Reshaping a minibinder for the toxin RelE4

The target is toxin RelE4 from Phyllobacteriaceae, or possibly one domain of it: MRLRYTLPALADLEGILDHIAAESPSAAKKVAKRIKVITELLQRHPEVGRLTDEDGIRRINTRPYPYLIFYEHGGDEVVIHAVRHGARDPADMQGYGGS

The starting design is a 91-residue minibinder: SFEEEFVEDLIERAEEYGYEVSEEEAKEAYEVLMKKVIKLINENDLDFSFYILKVEPEGGLLRISRVYEGDYEEDDEERERLKATYYLKPQ

A model of the two together, with the target as the first chain:
Amino acid sequence: MRLRYTLPALADLEGILDHIAAESPSAAKKVAKRIKVITELLQRHPEVGRLTDEDGIRRINTRPYPYLIFYEHGGDEVVIHAVRHGARDPADMQGYGGS
Amino acid sequence: SFEEEFVEDLIERAEEYGYEVSEEEAKEAYEVLMKKVIKLINENDLDFSFYILKVEPEGGLLRISRVYEGDYEEDDEERERLKATYYLKPQ
């Protein structure tokens, strides 16, 4: 399937990577590589993400990193709608009960 | 790619047990296991990121498993139900 970022999703990604790179350029590179691996997985196996409450929108975790990718798929295309830092929400920071 | 990482990891782990696994055999294992895992994810509302790869020798075979290590406490029956397994006979 083809991969496309919405303009907001591209801004999300650039903002995340720029923030990380300000502290550690090598960490930003590792995160970017992980996101690329996951989005390539989505192109081949678009049903691997969990369905969300929003119709047709799925999410996938970028473990070991705390980012969530929100996407949909249809026709020959996977569309990335958002990339969010899970640790910015108190519930998502705890994830599995920790914090 | 994600498949390439799986294939390389499987071949390396098999070699640690003295087994030789071809790229073609590893790709078949990947495809079969991914199909099973995707079905389990969608039927049980699971998070793919909690599946881990295990590679173990068993009775002259290589047992290749994707095991779910989720947030919730699971009994042995549920954990086994969420496991996807592929057996490979090395040459």

The site on the target spans a helix bearing Val37 and Leu41, a loop running from His45 to Leu51, and a strand leading to Arg63. The binder meets it with its first two helices and the loop that follows them. Every structure and binding outcome here is computed, and none is measured. Each mutant is made from, and compared with, the best binder so far, called the parent.

1. Imagine a mutant that differs from the parent only by Asn42→Lys. This asparagine, in the binder's second helix, hydrogen-bonds to target Arg58 and the backbone of target Glu47. How would affinity compare? It is predicted to be lower, and the parent stays. No reliable binding arrangement emerges, perhaps because lysine, in this setting, loses those bonds and brings positive charge near Arg58.

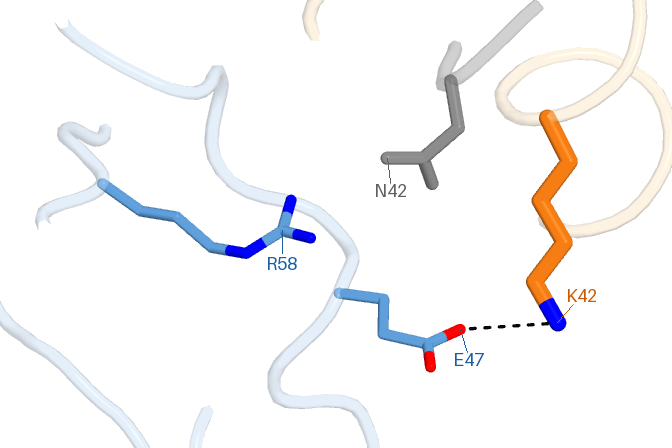
Asn42→Lys beside target Glu47 and Arg58, with the old side chain gray, the new one orange and target residues blue. In every panel, a dashed line is a polar contact in that particular model; the text goes by what most predictions agree on, which may be fewer bonds.

2. Glu3, in the binder's first helix, forms a salt bridge with target Arg44. Is it fair to claim that Glu3→Gln makes a better binder? No, predicted binding is about equal, and the parent is kept. Glutamine hydrogen-bonds to the same arginine, suggesting that the negative charge is dispensable.

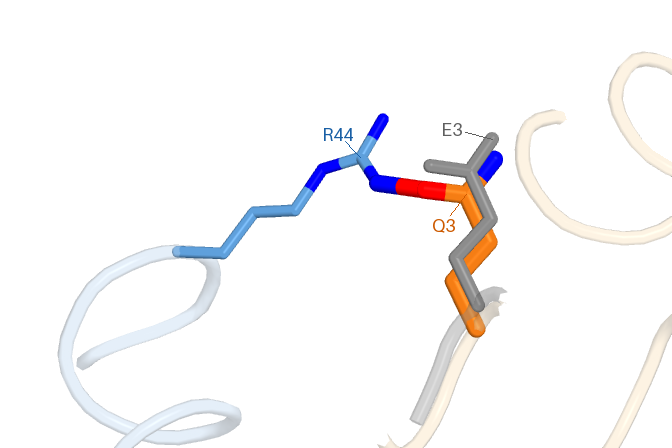
Glu3→Gln beside target Arg44.

3. Suppose Glu3→Arg and Met34→Leu are swapped in, where the glutamate pairs with target Arg44 and the second-helix methionine rests against target His45. Would that be an upgrade? No, it is a large predicted downgrade, and neither replacement is kept. The mutant cannot be placed on the target with confidence. Repulsion between arginines or a poorer fit of branched leucine could be responsible, but the two are not separated.

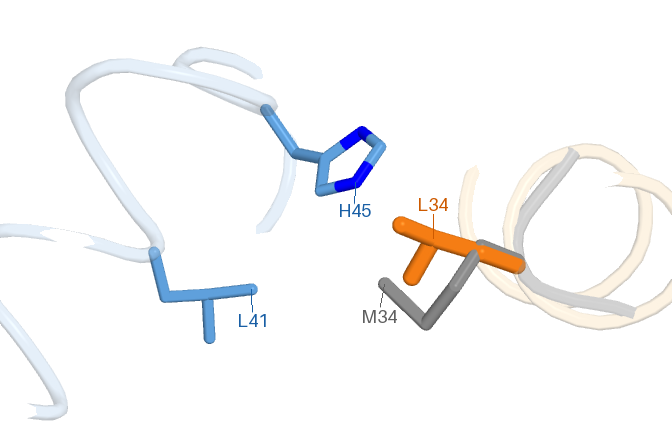
Met34→Leu near target Leu41 and His45, with the mutant laid onto the parent's pose.

4. Picture a mutant with Met34→Ala and the loop replacements Asp47→Ile, Phe48→Met and Phe50→Tyr. In the parent, Met34 meets target His45, Asp47 grazes target Arg50 and Asn61, Phe48 covers target Leu41 and Val48, and Phe50 leans on target Arg63. How would its affinity compare? It is predicted to be far lower, so the parent stands. No dependable pose appears, and with so many contacts altered together, no single replacement can be blamed.

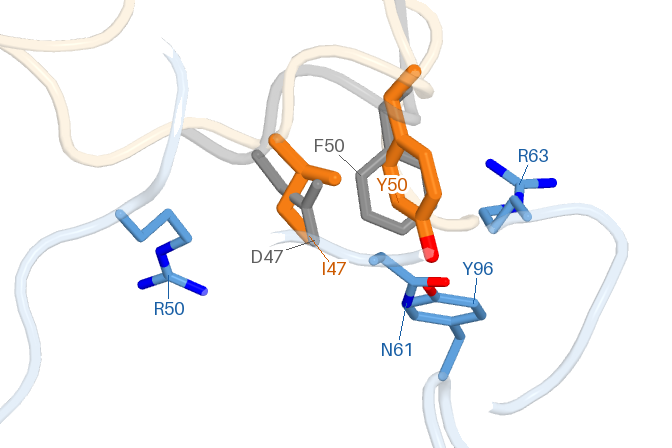
Phe50→Tyr and Asp47→Ile near target Arg50, Asn61, Arg63 and Tyr96, with the mutant laid onto the parent's pose.

5. Ser1, at the binder's amino terminus, only brushes target Glu40. Would you agree that Ser1→Lys gives a better binder? The prediction disagrees: this mutant binds worse and is dropped. Its placement is uncertain, and serine's faint contact does not explain the loss.

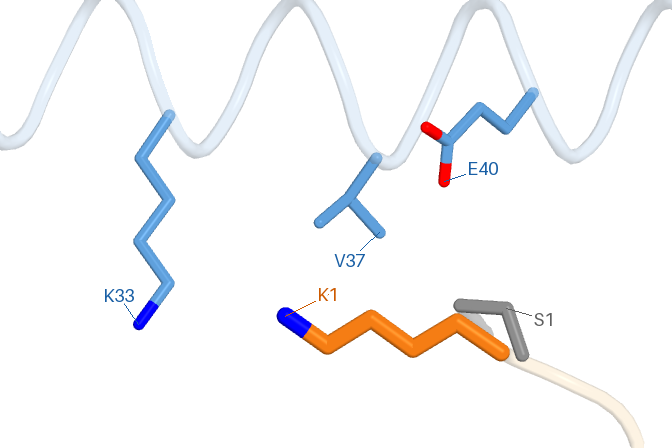
Ser1→Lys beside target Lys33, Val37 and Glu40.

6. Suppose Phe2→Ala replaces the first-helix ring that lies against target Val37 and Leu41. Is that an upgrade? No, it is a predicted downgrade, and the parent is unchanged. Alanine scarcely reaches either residue, so this hydrophobic patch probably needs a larger side chain to cover it.

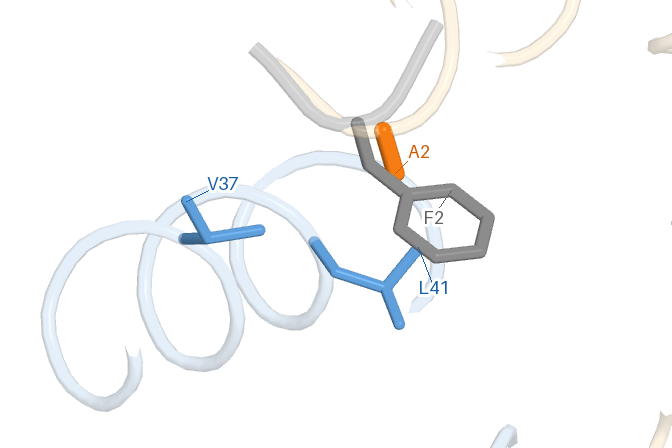
Phe2→Ala beside target Val37 and Leu41.

7. Imagine that the only change is Glu3→Ser, at the salt bridge to target Arg44. How would affinity compare? It is predicted to be roughly unchanged, and the parent stays. Serine makes no lasting target contact, which suggests that the bridge adds little, as is common when water competes for charged groups.

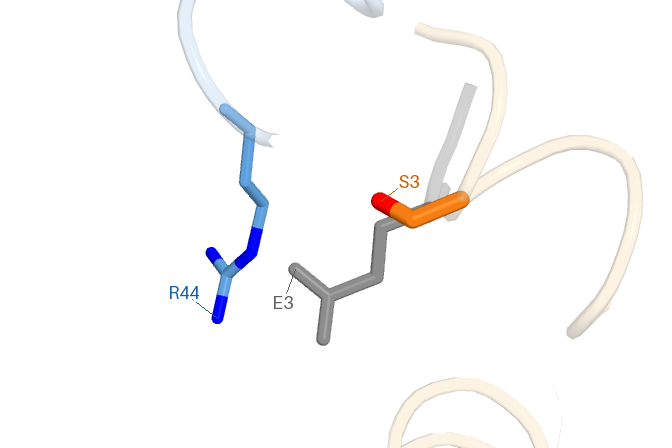
Glu3→Ser beside target Arg44.

8. Binder Asp47 lightly touches target Arg50 and Asn61. Does the claim that Asp47→Asn improves binding hold? No, predicted binding is worse, and aspartate stays. The mutant has no well-defined pose. Since asparagine keeps the size but removes the charge, attraction to this arginine-rich surface may matter even without close contact.

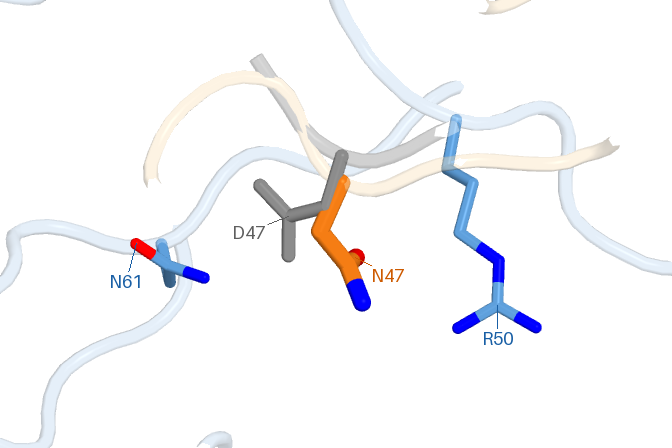
Asp47→Asn beside target Arg50 and Asn61.

9. Suppose two loop replacements, Phe50→Leu and Tyr72→Glu, are made together. The phenylalanine rests on target Arg63, while the tyrosine has no persistent target contact. Would that be an upgrade? Yes, a predicted upgrade, and this mutant becomes the parent. Leu50 only skims Arg63 and Glu72 has no regular partner on the target, but binder Glu5 gains a salt bridge with target Arg34. A small resettling or the added negative charge may help, though neither replacement can be credited alone.

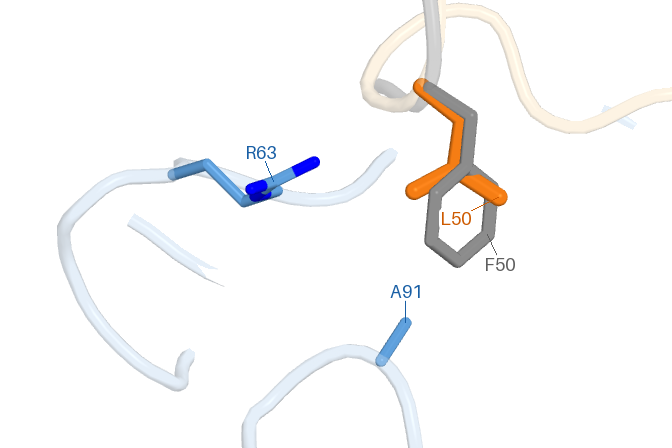
Phe50→Leu near target Arg63 and Ala91, with the old binder laid onto the new pose.

10. Imagine a mutant with Ala29→Ile and Leu40→Glu in the second helix, Leu46→Gly in the following loop and Leu88→Ile in the third strand. Of the old residues, only Leu46 reaches the target, grazing its Arg50. How would affinity compare? It is predicted to be far lower, and all four are discarded. No trustworthy complex forms. Direct contacts explain little, but losing leucines to a charge and a flexible glycine may unsettle the binder's own fold.

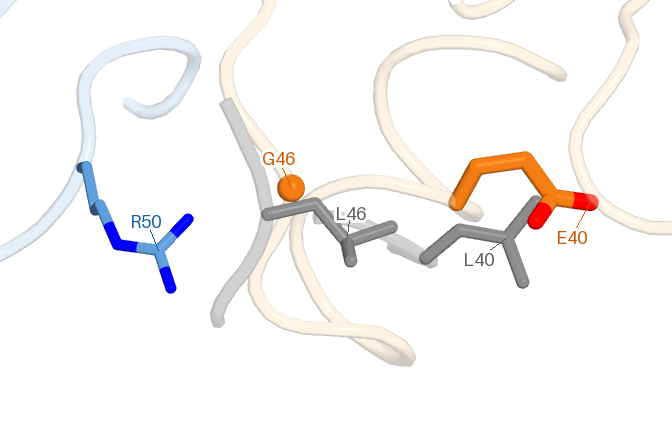
Leu46→Gly and Leu40→Glu, shown with target Arg50.

11. Binder Phe2 covers target Val37 and Leu41. Would you agree that Phe2→Tyr makes a better binder? The prediction agrees, and this mutant is the new parent. Tyrosine covers the same pair, while binder Leu50 now settles against target Arg63. The ring presumably preserves the hydrophobic fit, but the contacts do not reveal what the hydroxyl adds.

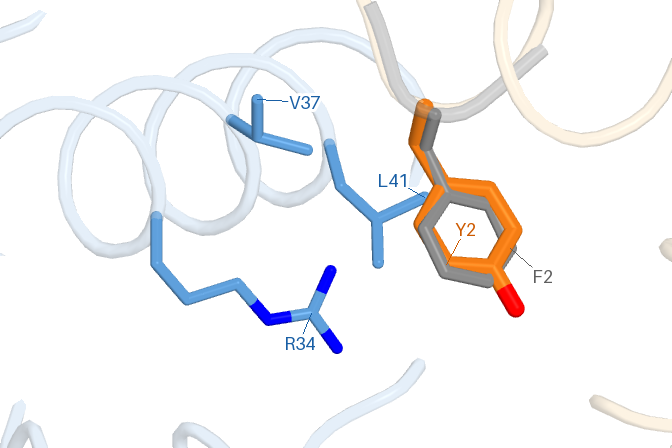
Phe2→Tyr beside target Arg34, Val37 and Leu41.

12. Suppose Tyr30→Arg replaces the second-helix tyrosine that hydrogen-bonds to target His45. Would that be an upgrade? No, the computed result is a large downgrade, and tyrosine stays. The binder finds no convincing position. Arginine gives up the ring and may be repelled by nearby target Arg44.

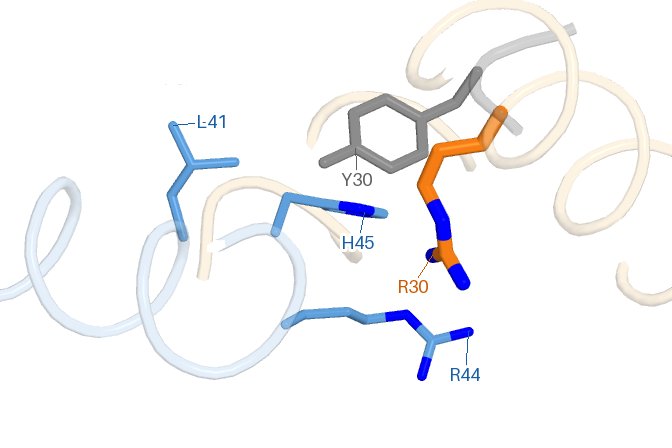
Tyr30→Arg beside target Leu41, Arg44 and His45.

13. Picture a mutant with Met34→Thr and Asn42→Asp. The methionine lies against target His45, and the asparagine bonds to target Arg58 and the backbone of target Glu47. How would affinity compare? It is expected to be far lower, so the parent remains. The pose is unresolved. Aspartate may be repelled by Glu47, and threonine is short and poorly suited to helices, so either could contribute.

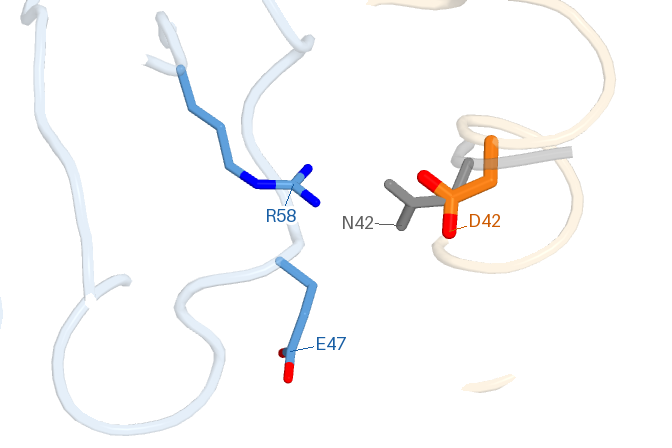
Asn42→Asp beside target Glu47 and Arg58.

14. Consider Ile41→Val, Asn42→Lys, Asp45→Asn and Phe48→Leu, where the binder's second helix runs into its loop. Ile41 brushes target Val48, Asn42 bonds to target Glu47 and Arg58, Asp45 forms a salt bridge with target Arg50, and Phe48 covers target Leu41 and Val48. Is it fair to call this mutant a better binder? Yes, it is predicted to bind better and becomes the parent. The pose shifts: Val41 nestles against target Val48, Lys42 forms a salt bridge with target Glu47, Asn45 bonds to the backbone of target Leu51, and Leu48 makes a backbone-to-backbone hydrogen bond with target Val48. Binder Asp47 now engages target Ile60 and Asn61, while binder Glu3 and Glu31 lose their bridges to target Arg44, and binder Tyr30 loses its bond to target His45. The smaller hydrophobic side chains may let the loop sit closer. Lys42, unfavorable alone earlier, seems to depend on its surroundings, and the credit belongs to the group.

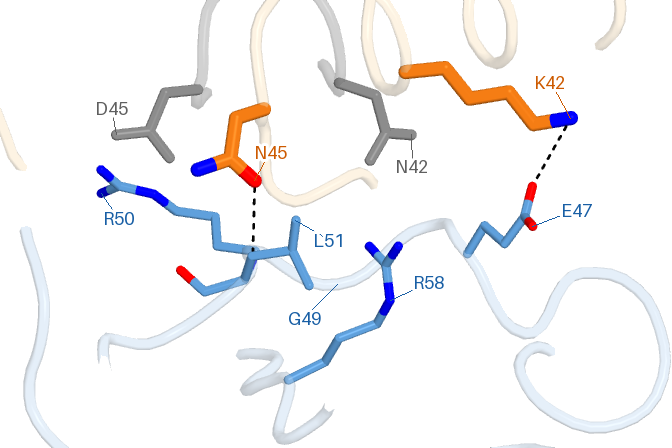
Asp45→Asn and Asn42→Lys with target Glu47, Gly49, Arg50, Leu51 and Arg58.

15. Suppose Glu3→Arg and Asp47→Ile are swapped in. Glu3 now has no stable target contact, while Asp47 rests on target Ile60 and hydrogen-bonds to both backbone and side chain of target Asn61. Is that an upgrade? No, it is a large predicted downgrade, and both are dropped. No reliable pose remains. Isoleucine's side chain cannot make hydrogen bonds, so it is the likelier cause, although the arginine may contribute.

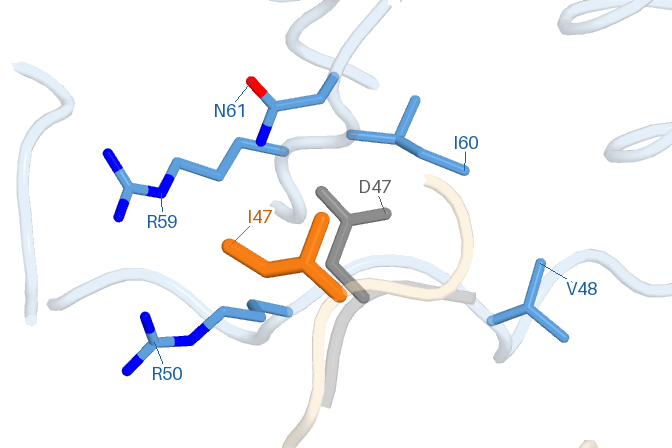
Asp47→Ile near target Val48, Arg50, Arg59, Ile60 and Asn61, with the mutant laid onto the parent's pose.

16. Imagine a mutant with the loop replacements Ser49→Arg and Glu69→Tyr. The serine fits against target Ile60 and Asn61, bonding to the latter's backbone, and the glutamate has a backbone hydrogen bond to target Arg63. How would affinity compare? It is predicted to be far lower, and the parent stays. The binder docks differently, with Arg49 against target Pro64 and Tyr69 contacting target Arg34 and Leu41. Arginine may be too large for serine's niche, though its effect is not isolated.

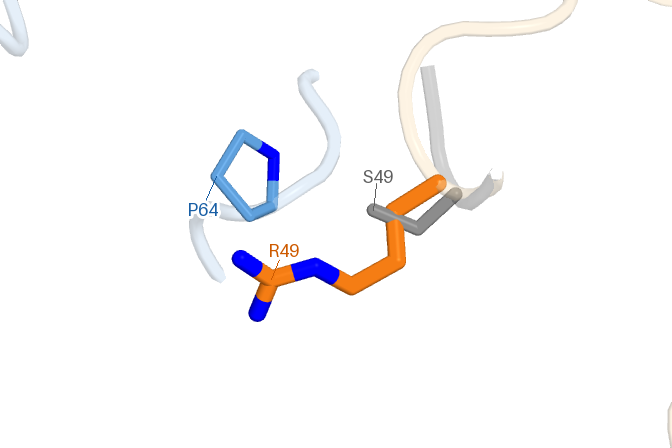
Ser49→Arg near target Pro64, with the old binder laid onto the new pose.

17. Ile38, in the binder's second helix, leans on target His45, and its loop residue Leu46 skims target Val48, Gly49 and Arg50. Would you agree that Ile38→Tyr with Leu46→Asp gives a better binder? The prediction disagrees: binding is far worse, and neither is kept. Tyr38 touches target His45, Glu47 and Val48 and hydrogen-bonds to Glu47, while Asp46 keeps only the same faint contacts. Elsewhere, binder Lys42 and Ser49 lose their packing against target Glu47 and Ile60, respectively, and binder Asp71 loses a salt bridge to target Arg59. The larger ring may prop the surfaces apart, or the loop may need its leucine for support.

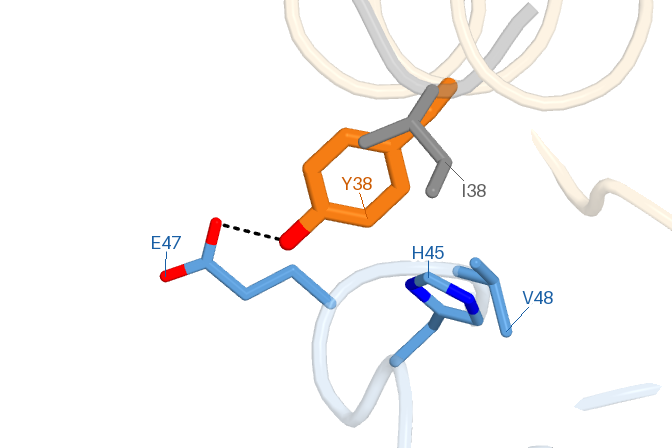
Ile38→Tyr beside target His45, Glu47 and Val48.

The best design overall is mutant 14, predicted to bind far better than the start. It carries Phe2→Tyr, Ile41→Val, Asn42→Lys, Asp45→Asn, Phe48→Leu, Phe50→Leu and Tyr72→Glu.

Its sequence is: SYEEEFVEDLIERAEEYGYEVSEEEAKEAYEVLMKKVIKLVKENNLDLSLYILKVEPEGGLLRISRVYEGDEEEDDEERERLKATYYLKPQ

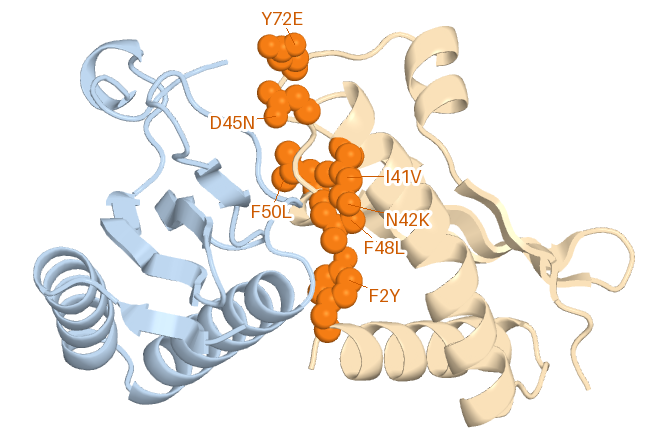
The whole final complex, with the target pale blue, the binder pale orange and side chains that differ from the start as orange spheres.

Against the target's helix, the predictions favor an aromatic residue at binder position 2, with tyrosine the best tried, covering target Val37 and Leu41. Binder Glu5 pairs with target Arg34 nearby. Along the target's loop from His45 to Leu51, they favor medium-sized hydrophobic residues at binder positions 38, 41 and 48, together with Lys42 facing target Glu47 and Asn45 bonding to the target backbone. The replacements in this stretch are supported only as a set.

At target Ile60 and Asn61, the predictions favor short hydrogen-bonding side chains, the binder's Asp47 and Ser49. Binder Leu50, Glu69 and Asp71 gather around target Arg63, with Asp71 also reaching target Arg59. Binder position 3 accepts glutamine or serine in the starting design, and its salt bridge appears expendable.

In the binder, the predictions argue against alanine at position 2, lysine at 1, arginine at 30, loss of the charge at 47, and lysine at 42 on its own. Less certainly, because these changes come only in combinations, they disfavor arginine at 3, bulky residues at 38 or 49, and giving up Met34 or Leu46.